Engineer: One isoleucine in a target helix is touched by two of the binder's helices at once. The target is a bacterial ABC transporter domain-containing protein, with this sequence: MLEIKNLQYSINNRTLFDIESLSLERGKHLLLLGQSGCGKTTLLNLLAGLLKPTKGEIIFQGNEYTKLKDTQRDNLRAKNIGFIFQKNHLIPHLTLKQNIAITQLQRNESDLKTLIQTIGLSENTQKKARDLSVGEAQRTAIARALANNPTMIIADEPTSALDDKNTDAVMKLLFSQAEKNNASIIAATHDARIKKYFDKVLEL

The starting design, an 81-residue minibinder, is: NEIEEKEDKVVQRAGRRWKKLLRKMQKKRKKDDEDTKSELEELFESFLKAAREEFKKNGVSKELLDAFIKAVELIFIIRFR

Predicted starting complex, target first:
Amino acid sequence: MLEIKNLQYSINNRTLFDIESLSLERGKHLLLLGQSGCGKTTLLNLLAGLLKPTKGEIIFQGNEYTKLKDTQRDNLRAKNIGFIFQKNHLIPHLTLKQNIAITQLQRNESDLKTLIQTIGLSENTQKKARDLSVGEAQRTAIARALANNPTMIIADEPTSALDDKNTDAVMKLLFSQAEKNNASIIAATHDARIKKYFDKVLEL
Amino acid sequence: NEIEEKEDKVVQRAGRRWKKLLRKMQKKRKKDDEDTKSELEELFESFLKAAREEFKKNGVSKELLDAFIKAVELIFIIRFR
């Protein structure tokens, strides 16, 4: 699924990461654990092929990012990677359904209905995003990340704004859907509450 | 409430236009051509310009405009950049 070989990333002559080796099998889950400002988001962007490493290789589904043309790398990411952002970035005046649908590459109302049922928000399908609770908004953002059936889900601080109850519900939802679809999750956080969900932890 | 309803219609229309653009850009990208990347960026920038003008013309709040732009920018970066 994902392999890292001798990865270095430097800013202003300072090396942020020096990762000799890391591998993640398909369907396995990786946590990037560290404090704010340690470069977690930068590492997520490297793993998504949005940033180029200073040295080394990142191989995703047998494709080495540095050997791909920009368009090939962008297409690989678009087909296979879903994102959950620290801020959910829902459009407040669009409904829950509309916010999920803005990422769908193909119109499929049946898949959209199933996804909304999966996140437990069928009663809220037509509810504007501005009227969703924090937990409901996060589950909507998860559904948005899942809308194109990714093989890898990158999550940047997915639970930092949530209380313990909502954190547990969101993580159970995210992981059950990833495992059902044999997808891998890579999450970055300082939130120790979610460490138990992951197969591998990289401390930064 | 009539102002809120007008804002909803403007944003929903922009969302539909975004979905059409998203599919168009995905179709163009099937051509693995470096000139295509520049074309996609021009299409996206033209969309953003049109959306900003329409939101301003219809009195849509700056906060709503910013939220819409951020959402579509993130999608564009992930899918096409």

Analyst: That isoleucine is target I102, met by the binder's first and third helices. Every structure and binding effect here comes from computation, not experiment. Each round is compared with the reference, the best design so far, and mutation positions always belong to the binder.

Engineer: Take R to D at position 79 with R to E at position 81. R79 lies against target A78 and N148 and hydrogen-bonds to the A78 backbone, while the backbone of R81 bonds to target R77. Is binding tighter or looser?

Analyst: Looser, the prediction says, and no reliable bound structure emerges. Reversing both charges may unsettle the binder's tail, but neither mutation can be blamed individually.

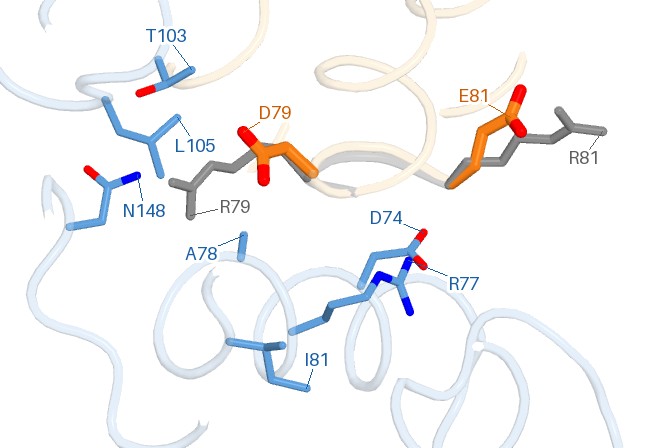
R to D at position 79 and R to E at position 81 near target R77, A78 and N148, with old side chains gray, new ones orange and target residues blue. Dashes in these pictures mark polar contacts in a single prediction; the discussion ignores those that don't recur across predictions.

Engineer: K19, in the first helix, rests on target I102. Is K to Q at position 19 an improvement?

Analyst: No, it's predicted to be on par. Glutamine still touches I102 and adds hydrogen bonds to target R107 and the A101 backbone. Those may merely repay the cost of taking polar groups out of water.

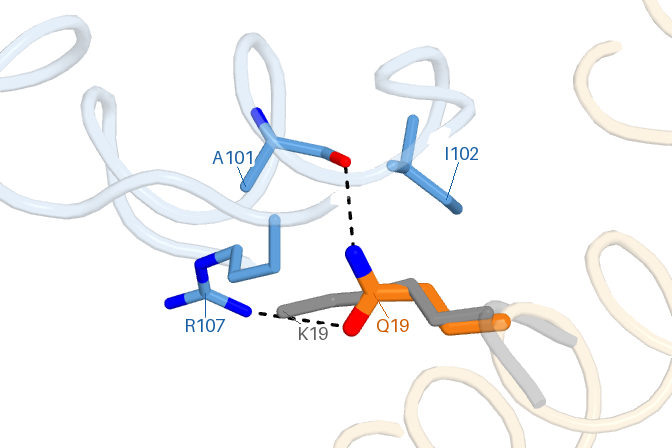
K to Q at position 19, with target A101, I102 and R107.

Engineer: Consider D to Q at position 32 with R to E at position 79. Loop residue D32 hydrogen-bonds to target T71, and R79 meets target A78 and N148. Is affinity gained or lost?

Analyst: Predicted affinity is lost, and the binder's placement becomes uncertain. An acid at position 79 is again a suspect, though it comes with another mutation.

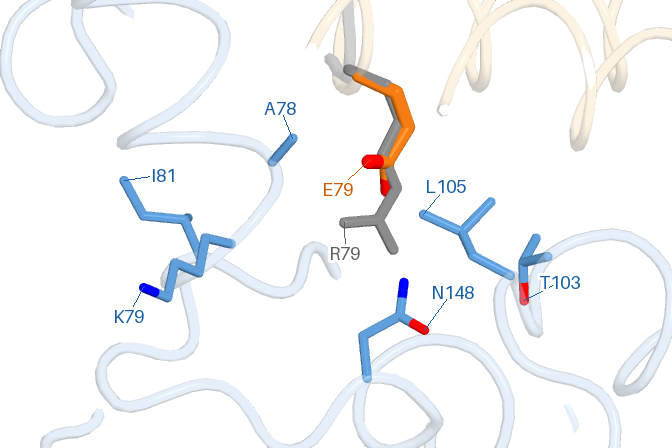
R to E at position 79, with target A78, T103, L105 and N148.

Engineer: R81 holds target R77 through its backbone. Does R to F at position 81 leave binding intact or change it?

Analyst: It changes predicted binding for the worse, leaving no trustworthy model of the complex. A backbone bond doesn't explain that. Perhaps an aromatic ring is ill suited to the charged surroundings of target D74 and R77.

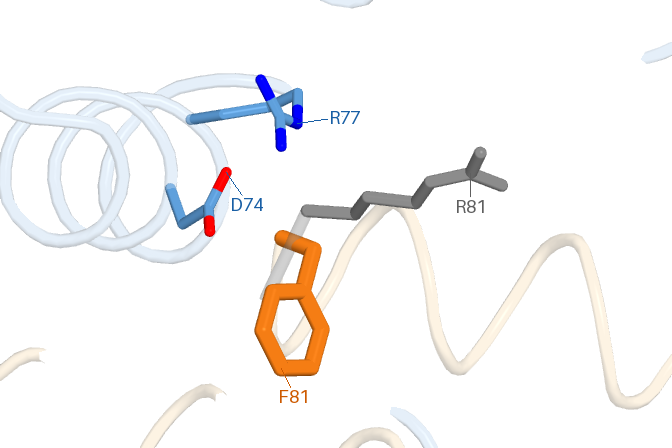
R to F at position 81, with target D74 and R77.

Engineer: V11 sits against target H93 and L94, and D32 bonds to target T71. Is binding lost with V to Q at position 11 plus D to Q at position 32?

Analyst: Yes, predicted binding declines, with no dependable bound arrangement. Glutamine may be too long for the valine's spot, or the loop may need its aspartate. The pair can't separate those explanations.

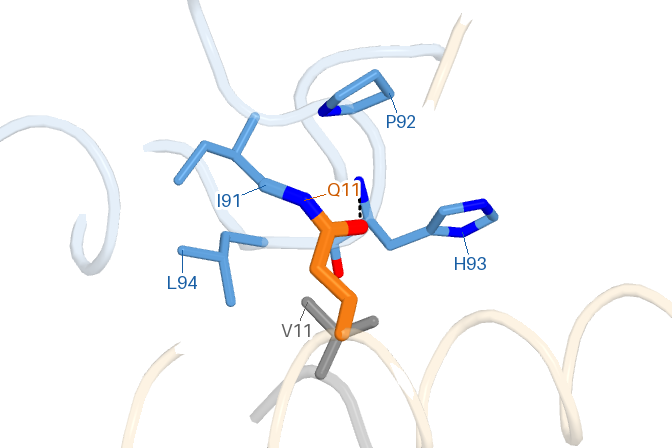
V to Q at position 11, with target I91, P92, H93 and L94.

Engineer: K37, in the second helix, forms a salt bridge with target D70. Does K to Q at position 37 bind more tightly or more loosely?

Analyst: Neither; it's expected to bind about as well. Glutamine makes no lasting target contact, so the lysine's bridge probably contributes little, as is common for charge pairs exposed to water.

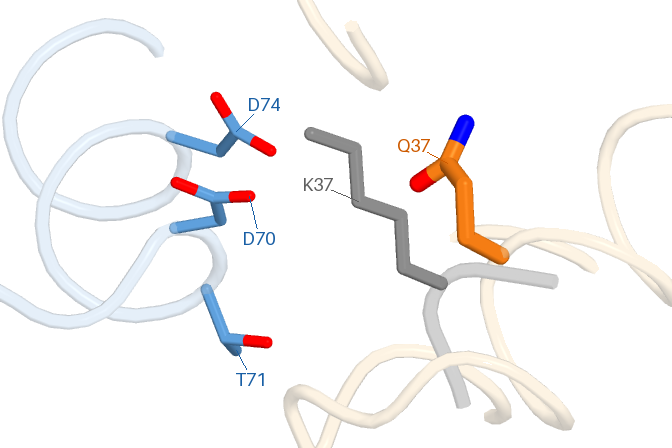
K to Q at position 37, with target D70, T71 and D74.

Engineer: What about L to K at position 22 with K to R at position 37? L22 touches target T103 and L105, and K37 pairs with target D70. Is that an improvement?

Analyst: Yes, a large predicted improvement, and this becomes the reference. K22 hydrogen-bonds to the backbone of target A101 and Q104, while R37 bridges both target D70 and D74. Lysine's ammonium suits backbone carbonyls near a helix end, and arginine's broad charged group can span neighboring acids. Either or both could account for the gain.

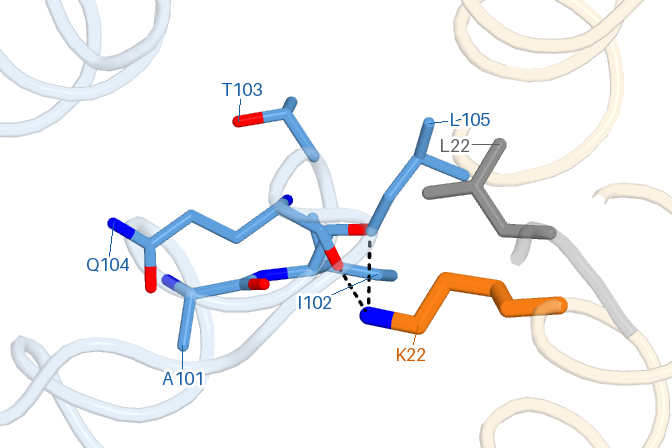
L to K at position 22, with target A101, I102, T103, Q104 and L105.

Engineer: In this reference, R79 contacts target A78, L105 and N148, hydrogen-bonding to N148. Does R to L at position 79 gain or lose affinity?

Analyst: It gains a great deal of predicted affinity, and L79 joins K22 and R37 in the reference. Leucine gives up the hydrogen bond and nestles against target A78, T103 and L105. That patch seems to prefer a nonpolar side chain to a charged one, which also fits the earlier acidic variants.

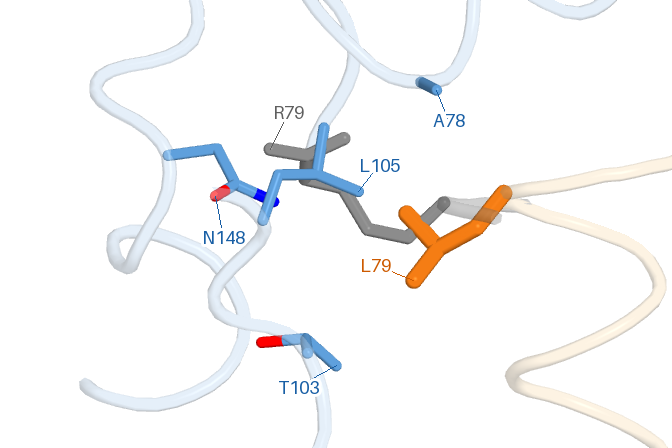
R to L at position 79, with target A78, T103, L105 and N148.

Engineer: W18 lies on target I102 and hydrogen-bonds to its backbone. Should I expect W to V at position 18 to preserve binding or alter it?

Analyst: Expect a change, much for the worse. Valine still touches I102 but can't make the bond, and binder Q12 loses its bonds to target H93 and Q98. Tryptophan's broad ring and NH donor probably help seat the whole first helix.

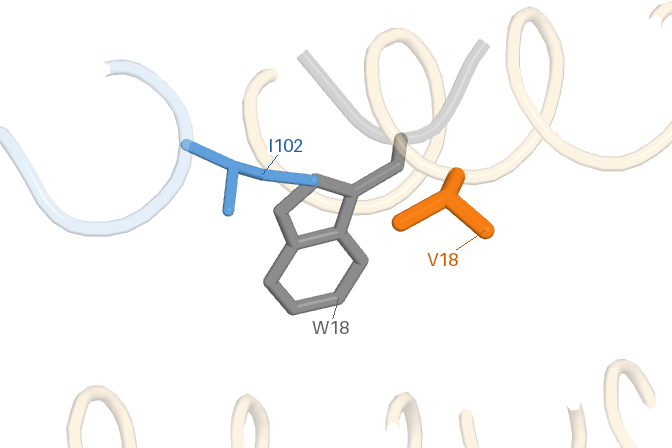
W to V at position 18, with target I102.

Engineer: F80 only grazes target D74 and L105. Is binding lost with F to R at position 80?

Analyst: Yes, predicted binding falls sharply, and no convincing complex forms in the model. Such faint contacts don't explain it. The phenylalanine may instead support the binder's own fold.

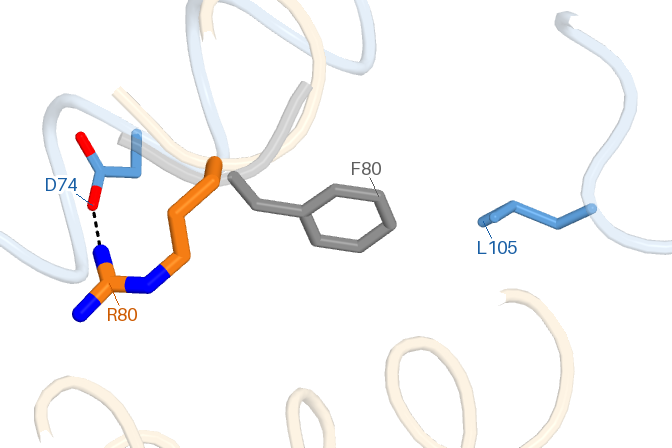
F to R at position 80, with target D74 and L105.

Engineer: G15 has no consistent contact with the target. Does G to Y at position 15 tighten or loosen binding?

Analyst: The model has it binding more tightly, so Y15 is carried into the reference. The ring lies across target L94, Q98 and I102, apparently filling space that glycine leaves empty. Replacing glycine may also steady the helix.

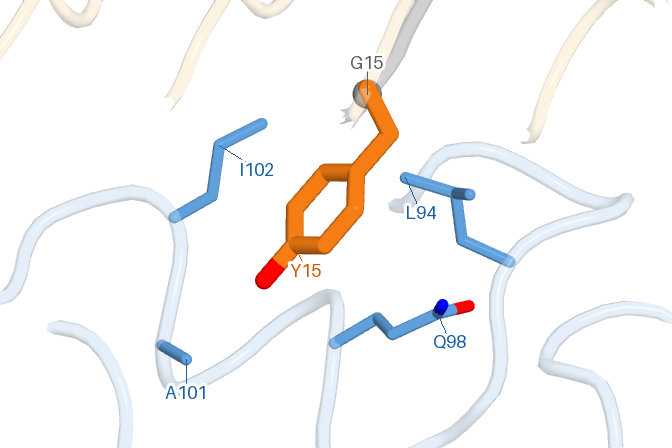
G to Y at position 15, with target L94, Q98, A101 and I102.

Engineer: Back to V11, against target H93 and L94. Is V to T at position 11 an improvement?

Analyst: No, the prediction puts it level with the reference. Threonine keeps the same partners. It has nearly valine's shape, suggesting that a hydroxyl is acceptable here when the side chain fits.

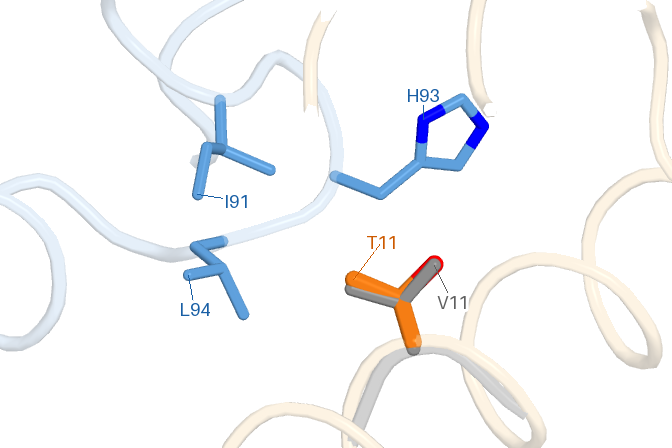
V to T at position 11, with target I91, H93 and L94.

Engineer: A67, in the third helix, touches target P92. What does A to E at position 67 do to affinity?

Analyst: Predicted affinity is conserved. Glutamate still meets P92, probably with its charge out in water. Binder E4 loses its salt bridge to target R130 without an evident penalty.

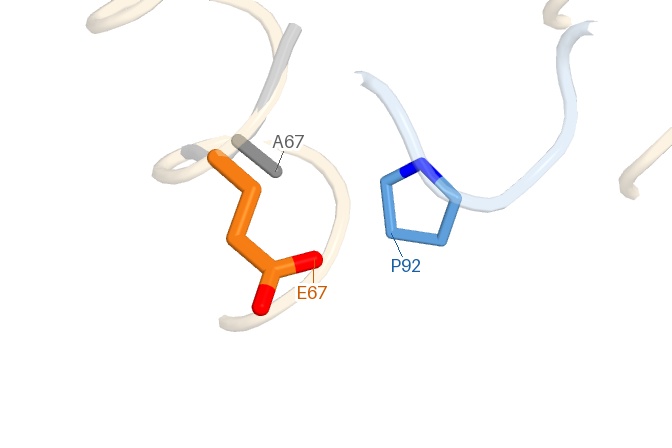
A to E at position 67, with target P92.

Engineer: L64 covers target P92 and H93. Does L to V at position 64 leave binding intact?

Analyst: It leaves predicted binding intact. The shorter valine keeps H93 but no longer reaches P92, while binder Y15 gains a bond to the target Q98 backbone. This edge of the interface seems forgiving.

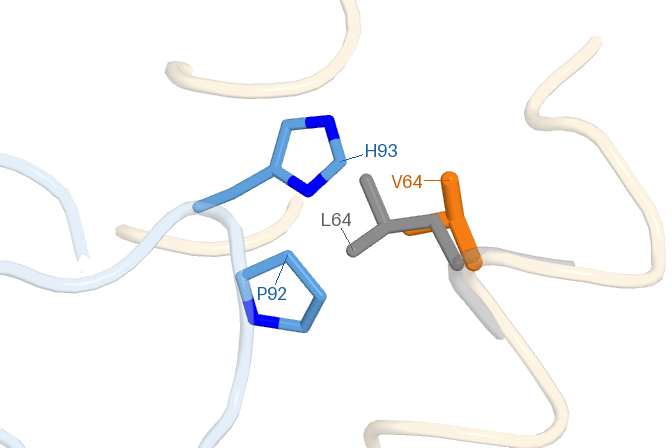
L to V at position 64, with target P92 and H93.

Engineer: Neither K19 nor K30 now keeps a steady hold on the target. Is binding lost with K to Q at position 19 and K to D at position 30?

Analyst: No, it's predicted to be preserved. Q19 again bonds to the target A101 backbone, and D30 finds no regular partner. Binder D8 loses its bridge to target R130, and binder Q26 its bond to target L105, so the changes may offset each other.

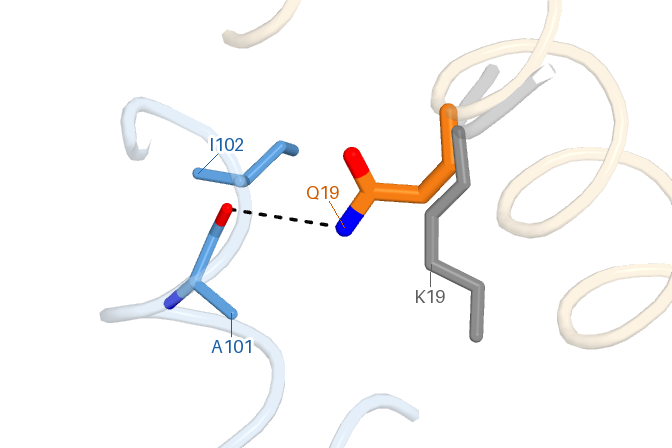
K to Q at position 19, with target A101 and I102.

Engineer: V72 just brushes target I102. Is binding tighter or looser with V to I at position 72?

Analyst: Neither; computed binding is about the same. Isoleucine's extra carbon reaches I102, but binder Q26 loses contact with target L105. Added bulk here may trade one contact for another.

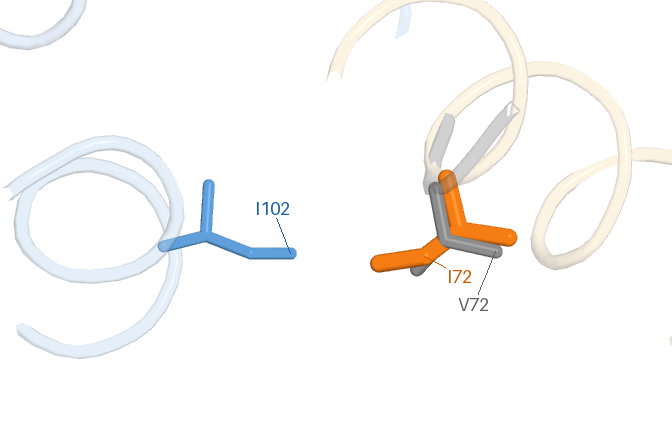
V to I at position 72, with target I102.

Engineer: R81 still bonds through its backbone to target R77. Is R to Q at position 81 an improvement?

Analyst: No, it's expected to match the reference. The backbone bond survives, so the positive charge appears dispensable. Given the phenylalanine result on the starting design, a flexible polar side chain may be what suits this end.

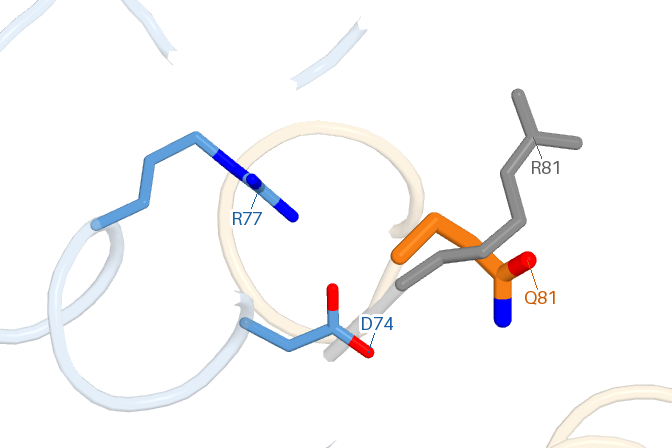
R to Q at position 81, with target D74 and R77.

Engineer: Which design comes out best overall?

Analyst: The one carrying Y15, K22, R37 and L79. It is predicted to bind far better than the start, with a confidently modelled interface. Its sequence is: NEIEEKEDKVVQRAYRRWKKLKRKMQKKRKKDDEDTRSELEELFESFLKAAREEFKKNGVSKELLDAFIKAVELIFIILFR

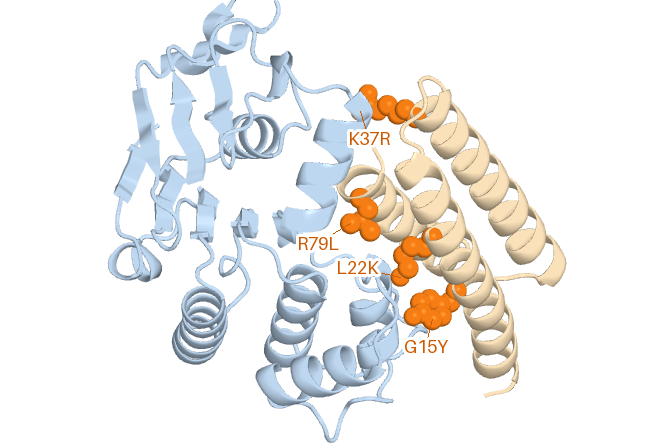
The whole final complex, with the target pale blue, the binder pale orange and side chains that differ from the start as orange spheres.

Engineer: What does this target want from a binder?

Analyst: The predictions favor large aromatics around target I102: tryptophan at position 18, bonding to the backbone, and tyrosine at 15, reaching target L94 and Q98. They favor leucine at 79 against target A78, T103 and L105. Lysine at 22, for the target backbone, and arginine at 37, for target D70 and D74, are favored as a pair. Binder F68, A71, L74, I75 and I78 supply nonpolar contacts with target residues including F83, F85, I91 and I102, though no round varies them.

Position 11 accepts valine or threonine, and positions 19, 30, 64, 67 and 72 tolerate the substitutions tried without predicted gain. The predictions argue against shrinking W18, replacing F80 with arginine or putting phenylalanine at 81. Acids at 79 and 81 and glutamine at 11 or 32 are also suspect, although they appear only in paired mutations.